# Mutating a minibinder against a Paenibacillus elgii YorD domain protein

Target sequence: MNIKKAILHMYPEAKPDQDFIVFDDGEGPYIAKWDVRDAQHQIVPKPSKEQLEMAYQTAVNAEKSNSPAGSPDDPLSGVKQQNAMLLMTLALKEVELKDLKKQNAGILLTLAKNNIR

Starting binder: NPPRRWRLVIIPARLAYPFKEDNPISELRTPDGDAIYAFVRDGGLYVIRYDKDDAITAYRLEEA

The predicted pose of the binder on its target:
């Protein structure tokens, strides 16, 4: 079940990662923050798991009705996965670069100490 | 010097999420709302992944 999709079906004006936050700690998704508000700026009740499941199934069924030959493979899914892999590779390369800069700074400090004598 | 090898180990997102703003060393965003942040805290290396369609996940980078 996609909890973000379910919430946005129930509350289309809610802003993910602002009005609500969904985490997955490796054991499945859950609502970690709930601050969704009505037109009077009052926090609406946090949906139950059953309400989320019903909203998700309704949203999925609506998508199937609008696109009965709908692609089971999102054509952008492979690109999104590749982008995530590239970002993680870039992050790892930046970690390596920062480690090298730290080692280089240590060498320069050692050289400066030797020149003071 | 052999190159360092890293792997991603999933961690509870609540442990990394409060610190994502603390000067990330890498940040990439897509127009679709996906994002990956990498940062250093307390001598550890972390990644937080935002997915527009799914939950926020977090990882610790560990030397393999």
């Amino acid at each position: 079940m996609n909890i973000k999709k379910a919430i946005l079906h129930m509350y289309p004006e809610a802003k993910p990662d602002q009005d609500f936050i969904v985490f997955d700690d490796g054991e499945g998704p859950y609502i970690a923050k709930w601050d969704v508000r009505d037109a009077q700026h009052q926090i609406v009740p946090k949906p139950s798991k059953e309400q989320l499941e019903m909203a998700y199934q309704t949203a999925v069924n609506a998508e199937k009705s609008n696109s009965p030959a709908g692609s089971p493979d999102d054509p952008l899914s492979g690109v999104k996965q590749q982008n995530a892999m590239l970002l993680m590779t870039l992050a790892l390369k930046e970690v390596e670069l920062k480690d090298l800069k730290k080692q280089n700074a240590g060498i320069l400090l050692t050289l400066a100490k030797n020149n003071i004598r | 010097n052999p190159p360092r090898r890293w792997r991603l180990v999933i961690i509870p997102a609540r442990l990394a999420y409060p610190f994502k703003e603390d000067n990330p060393i890498s940040e990439l965003r897509t127009p679709d709302g996906d994002a990956i942040y990498a940062f250093v805290r307390d001598g550890g290396l972390y990644v937080i992944r935002y997915d527009k369609d799914d939950a926020i996940t977090a990882y610790r980078l560990e030397e393999a």

The target came from a bacteriophage SP-beta YorD domain-containing protein of Paenibacillus elgii, and the 64-residue binder met it in two regions. One centered on the target strand from Ile21 to Asp24, which paired with the binder's fifth strand and presented Phe23 to its helix. The other was a helical stretch, where target Leu87, Met88, Leu92 and Val95 lay against the binder's strands. All structures and binding outcomes here are computer predictions, not measurements.

1. The first candidate changed Trp6 to Asp in the binder's first strand, where the tryptophan rested against target Leu92. The predicted effect on binding was severely detrimental, and the starting binder remained the working design. No reliable pose emerged, but a small charged group was probably a poor substitute for a ring beside leucine.

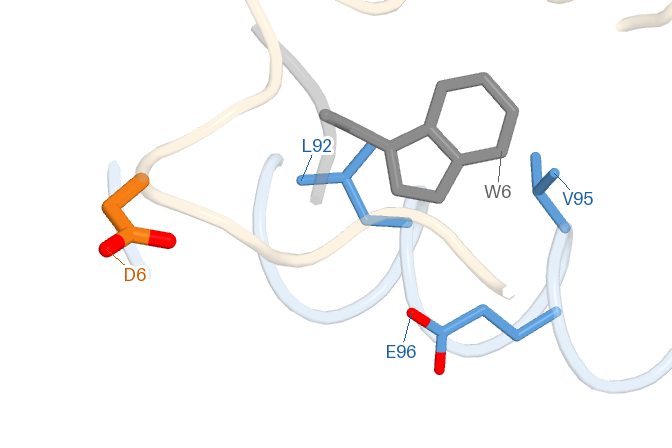
Trp6 to Asp overlaid on the earlier pose, with the old side chain gray, the new one orange, and target Leu92, Val95 and Glu96 blue. In every panel, a dashed line is a polar contact in that particular model; the text goes by what most predictions agree on, which may be fewer bonds.

2. Three strand mutations came together: Ile10 to Arg, Tyr50 to Arg and Thr57 to Ser. Ile10 had touched target Asp25 and Gly26, Tyr50 target Asp17, and Thr57 target Asp24. This candidate was a stronger predicted binder and became the working design. Arg50 formed a salt bridge with target Asp17, while Arg10 and Ser57 hydrogen-bonded to the backbone of target Asp24. Positive charge plausibly suited this acidic surface, though no single mutation could be credited.

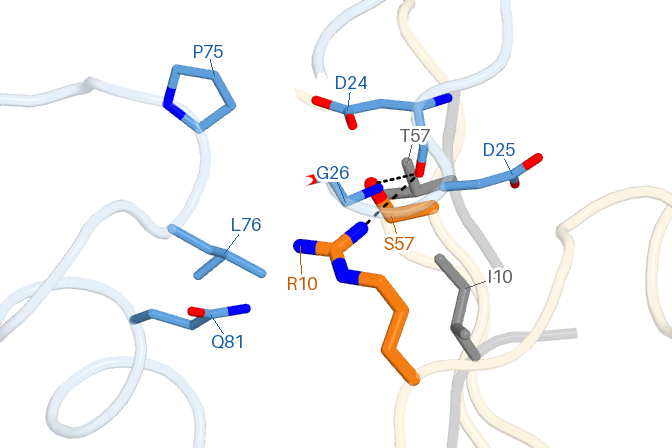
Ile10 to Arg and Thr57 to Ser, with target Asp24, Asp25 and Gly26.

3. Ile56 to Glu altered a fifth-strand residue that leaned on target Phe23 and shared backbone hydrogen bonds with target Val22 and Asp24. What followed was a steep decline in predicted binding, and the mutation was dropped. The backbone bonds survived in a different pose, but Glu56 lost the ring contact and sat near target Asp17. Lost hydrophobic packing and charge repulsion probably both contributed.

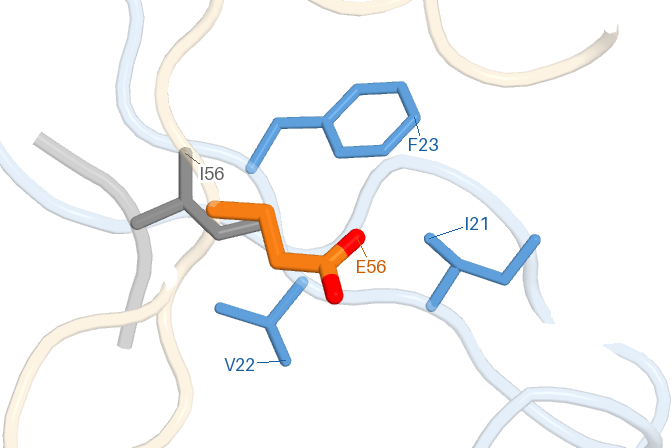
Ile56 to Glu, with target Ile21, Val22 and Phe23.

4. The next candidate combined Arg50 to Ser, Lys52 to Tyr and Tyr59 to Asp. Arg50 had paired with target Asp17, while loop residue Lys52 and fifth-strand Tyr59 had no consistent partner. The computed effect was strongly unfavorable, so the working design stood. Ser50 only grazed target Asp17, Tyr52 met target Pro16, and binder Arg10 and Asp53 lost hydrogen bonds. The missing salt bridge was a plausible cause, though it was not tested alone.

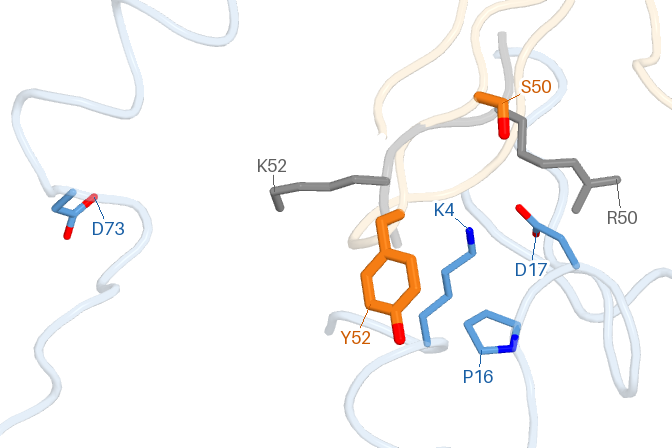
Arg50 to Ser and Lys52 to Tyr, with target Lys4, Pro16 and Asp17.

5. Ala55 to Val changed a fifth-strand residue in light contact with target Val22 and Pro29. Set against the working design, this candidate was predicted to bind more strongly, and it took over. Val55 settled against target Val22, Asp24 and Pro29, although binder Ser57 lost its hydrogen bond. Valine favors strands, and its extra methyl groups likely filled space that alanine had left open.

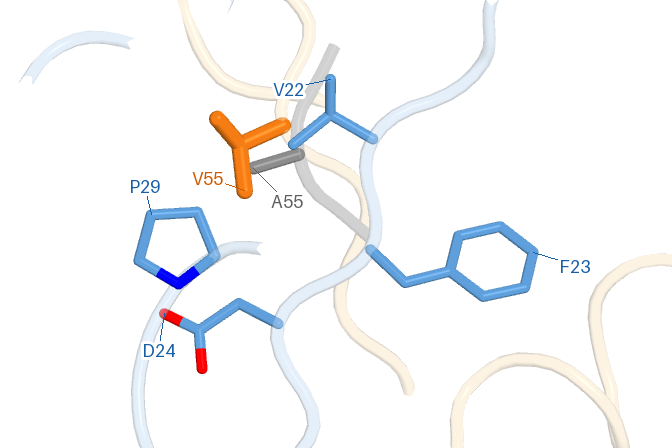
Ala55 to Val, with target Val22, Phe23, Asp24 and Pro29.

6. Pro12 to Leu, Ala13 to Val and Arg49 to His came next. Loop residue Pro12 had brushed target Asp25, and fourth-strand Arg49 target Lys80. Ala13, in the helix, had touched target Phe23 and hydrogen-bonded through its backbone to target Asp25. The result was no real shift in predicted binding, and none was kept. Leu12 lay against target Asp25, Val13 preserved alanine's contacts, and His49 reached target Met88, apparently for little net gain.

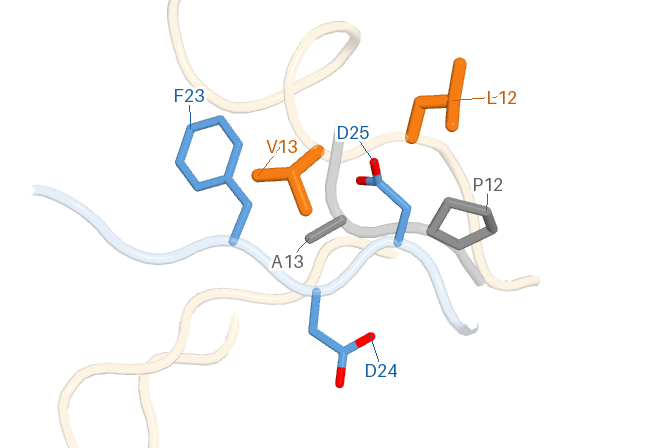
Pro12 to Leu and Ala13 to Val, with target Phe23, Asp24 and Asp25.

7. Pro12 to Asp revisited the loop residue that skimmed target Asp25. Its effect on modelled binding was detrimental, and proline stayed. The binder adopted a different pose, with Asp12 close to target Asp25. Since leucine had been tolerated here, repulsion between the two acids seemed a likelier cause than the loss of proline.

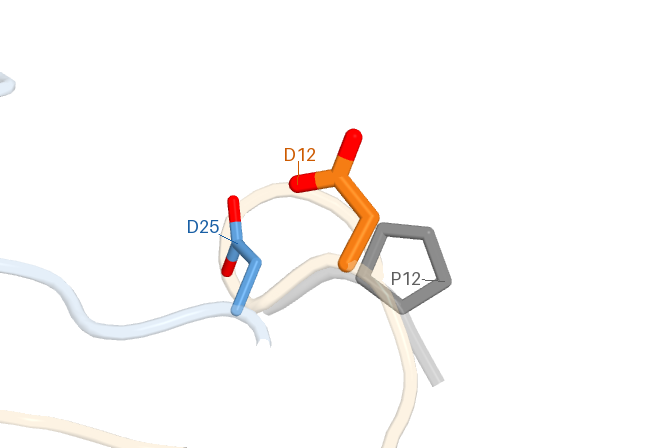
Pro12 to Asp, with target Asp25.

8. Leu28 to Met replaced a second-strand residue that touched target Leu87. The candidate was predicted to bind about as well as the working design and was not adopted. In the shifted pose, Met28 had no lasting target contact, suggesting that leucine's contact had contributed little.

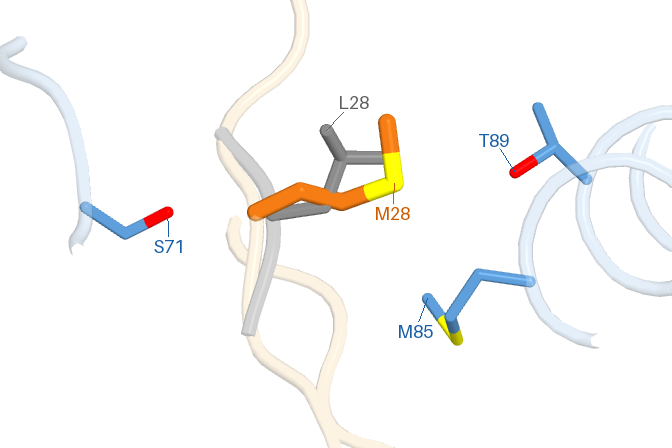
Leu28 to Met, with the old binder overlaid on the new pose and target Ser71, Met85 and Thr89.

9. Ser26 to Asp and Ile36 to Leu changed the second and third strands, where Ser26 grazed target Val95 and Ile36 met target Leu87. Introducing them left computed binding essentially unchanged, and neither was retained. Asp26 just reached target Ala91, while Leu36 lay against target Ala84 and Met88. One set of hydrophobic contacts seemed to have been traded for a comparable one.

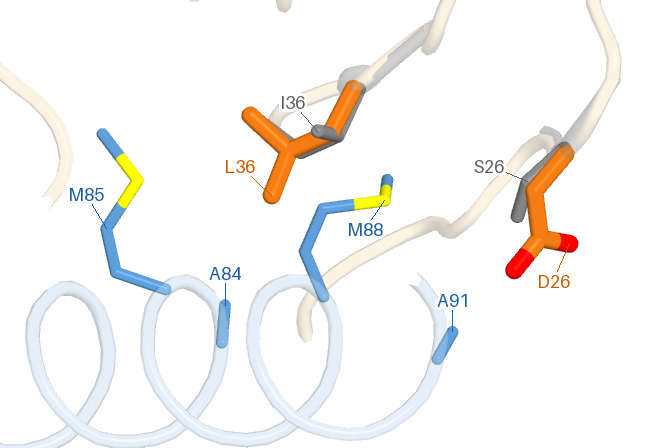
Ser26 to Asp and Ile36 to Leu, overlaid in the new pose with target Ala84, Met88 and Ala91.

10. Asn1 to Ser and Pro3 to Asn altered the binder's opening loop, where neither residue had a regular target partner. The predicted effect was favorable, and both entered the working design. The pose shifted, but the new residues made no persistent contact either, so the contacts did not explain the gain.

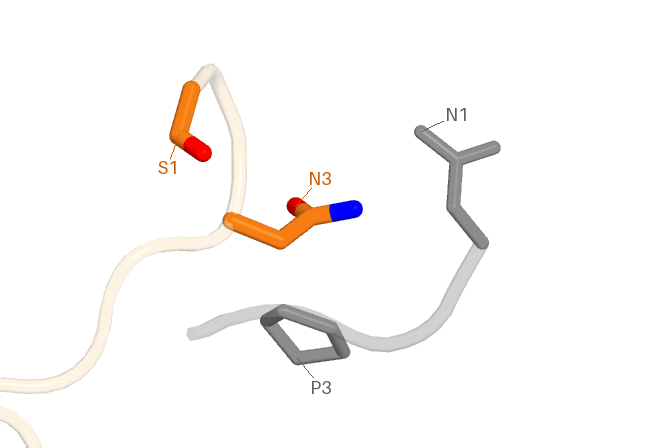
Asn1 to Ser and Pro3 to Asn, overlaid in the new pose with no target residue close enough to draw.

11. Ala13 to Arg changed the helix residue beside target Phe23 and Asp25. This candidate was a far weaker predicted binder than the working design and was set aside. Arg13 kept those contacts and added a hydrogen bond to the backbone of target Ala32. However, binder Tyr17 left target Ile21 and Phe23, and binder Trp6 lost the hydrogen bond it had by then formed with target Glu96. Accommodating the long side chain probably displaced more useful contacts.

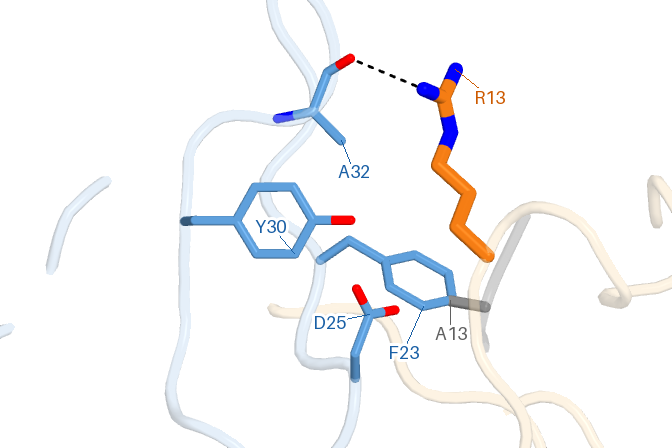
Ala13 to Arg, overlaid in the new pose with target Phe23, Asp25 and Ala32.

12. This candidate carried Arg10 to Lys, Ile36 to Val and Arg50 to Trp. Arg10 had held target Asp24 by both a salt bridge and a bond to its backbone, Ile36 had touched target Leu87, and Arg50 had paired with target Asp17. Together the mutations brought a decline in predicted binding and were discarded. Lys10 kept the salt bridge without the backbone bond, Val36 lost steady contact, and Trp50 replaced its charge pair with a hydrogen bond and packing. Any of these changes could have mattered.

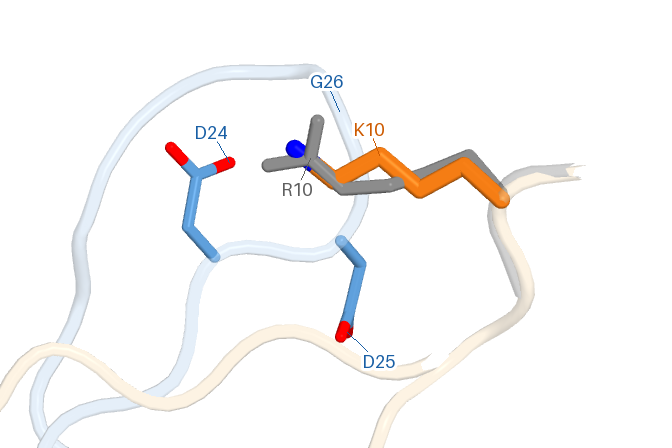
Arg10 to Lys, overlaid in the new pose with target Asp24, Asp25 and Gly26.

13. Ala13 to Glu was paired with Asp53 to Glu. Ala13 had adjoined target Phe23 and Asp25, and loop residue Asp53 had hydrogen-bonded to target Asn2. The computed effect was highly detrimental, leaving the working design unchanged. The binder could not be placed reliably. A larger, negative residue near target Asp25 was one possible cause, but lengthening the binder's residue 53 may also have hurt.

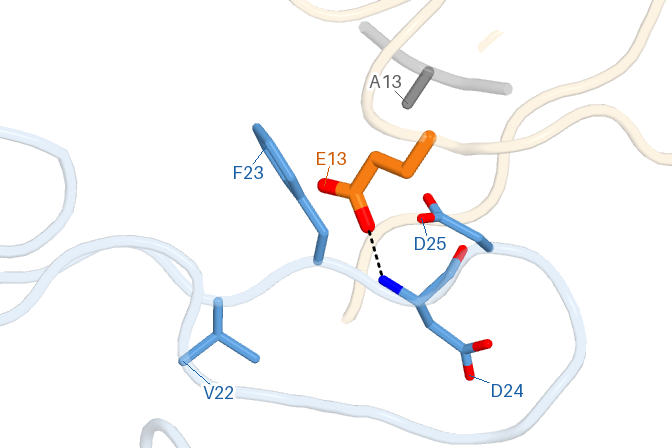
Ala13 to Glu, with target Phe23, Asp24 and Asp25.

14. Trp6 to Tyr, Ile36 to Leu and Val47 to Ile all fell in strands. Trp6 had bonded to target Glu96 and Ile36 had touched target Leu87, while Val47 lacked a stable partner. The candidate was a roughly equivalent binder in the prediction and was not carried forward. Tyr6 rested on target Leu92, Leu36 still met target Leu87, and Ile47 stayed uninvolved. Another aromatic ring apparently served at binder position 6 where aspartate had not.

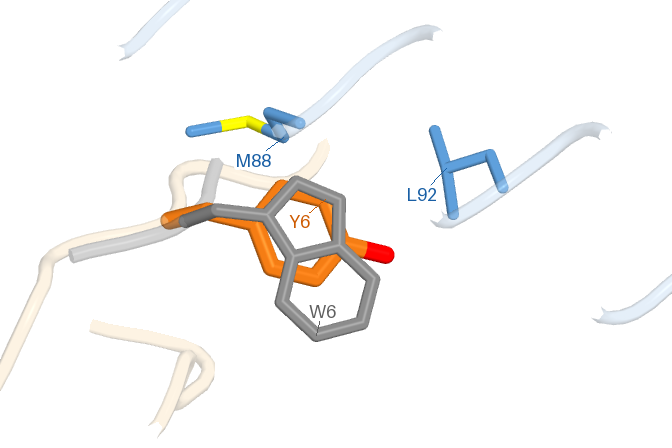
Trp6 to Tyr, overlaid in the new pose with target Met88 and Leu92.

15. Ala13 to Asn accompanied two fifth-strand mutations, Val55 to Trp and Leu61 to Val. Ala13 had contacted target Phe23 and Asp25, Val55 target Val22 and Pro29, and Leu61 target Leu92. What resulted was a large drop in expected binding, and all were rejected. There was no trustworthy pose to inspect. Tryptophan may have overfilled the space that suited valine, though the other mutations could share the blame.

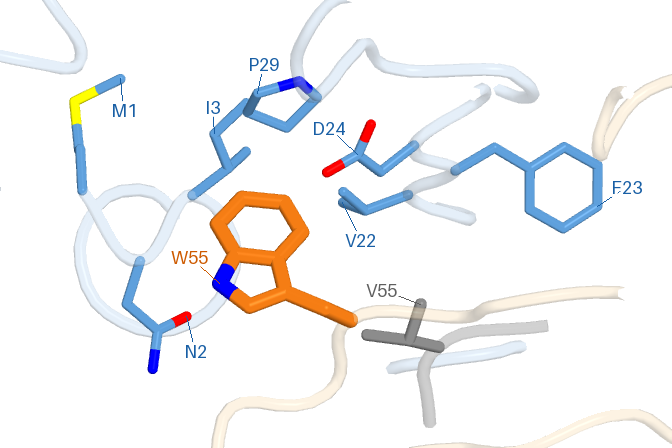
Val55 to Trp, with target Asn2, Val22, Asp24 and Pro29.

16. Arg10 to Tyr, Lys52 to Pro and Tyr59 to Trp were tried together. Arg10 had engaged target Asp24 through Gly26, Lys52 had brushed target Lys4, and Tyr59 by now lay against target Met88. The effect on predicted binding was unfavorable, so the working design held. Tyr10 lost both polar links to target Asp24, and Trp59 found no consistent contact. Those losses may have outweighed gains such as a hydrogen bond from the Pro52 backbone to target Lys4.

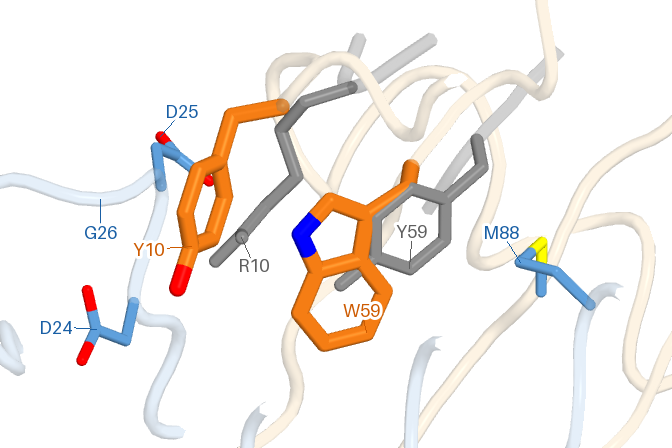
Arg10 to Tyr and Tyr59 to Trp, with target Asp24, Asp25, Gly26 and Met88.

17. Another candidate combined Arg4 to Tyr, Glu27 to Lys and Arg49 to Asp. Loop residue Arg4 had skimmed target Glu96, second-strand Glu27 had no regular partner, and Arg49 now rested on target Met88. Compared with the working design, it was predicted to bind far more weakly and was dropped. With no dependable pose, the contacts could not explain why.

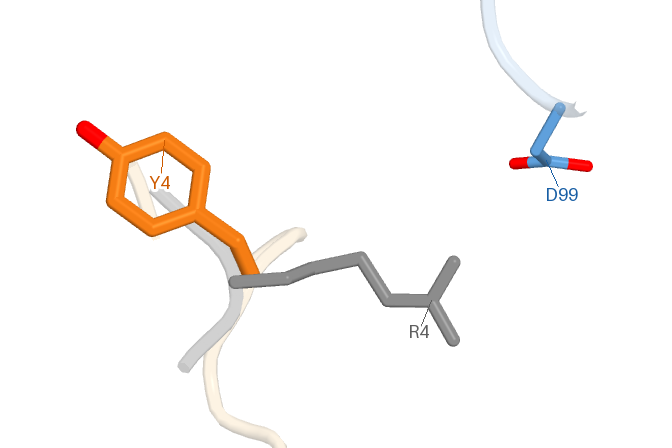
Arg4 to Tyr overlaid on the earlier pose, with target Asp99.

The best design overall was candidate 10: SPNRRWRLVRIPARLAYPFKEDNPISELRTPDGDAIYAFVRDGGLYVIRRDKDDVISAYRLEEA

It carried Asn1 to Ser, Pro3 to Asn, Ile10 to Arg, Tyr50 to Arg, Ala55 to Val and Thr57 to Ser. It was predicted to bind far better than the starting binder, with a confidently modelled interface.

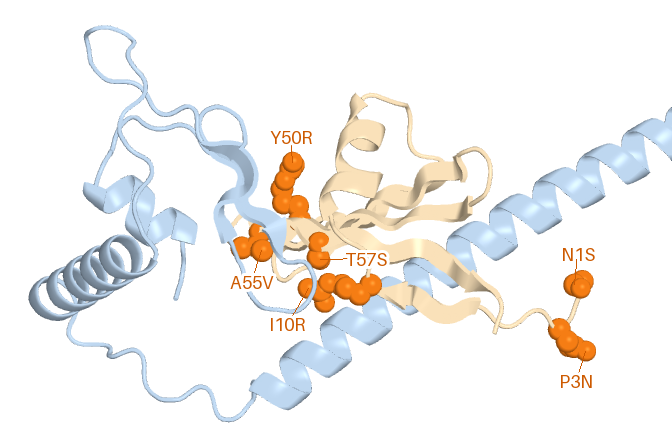
The final complex, with the target pale blue, the binder pale orange and the mutated side chains as orange spheres.

Along the target's strand, the predictions favored backbone pairing supported by well-fitted hydrophobic side chains. Binder Ile56 paired with target Val22 and Asp24 and joined binder Ala13 and Tyr17 around target Phe23, while binder Val55 fitted against target Val22 and Pro29. They also favored designs with arginine at binder positions 10 and 50, facing target Asp24 and Asp17, although those positions were only ever changed alongside others.

The target's helical surface appeared to accept conservative swaps: tryptophan or tyrosine at binder position 6, leucine or methionine at 28, and isoleucine or leucine at 36. The predictions argued against acids in place of binder Trp6 or Ile56, or at binder position 12 beside target Asp25. At binder position 13 they favored staying small and nonpolar: valine was tolerated, whereas arginine alone, and glutamate or asparagine in combinations, came with large losses in predicted binding.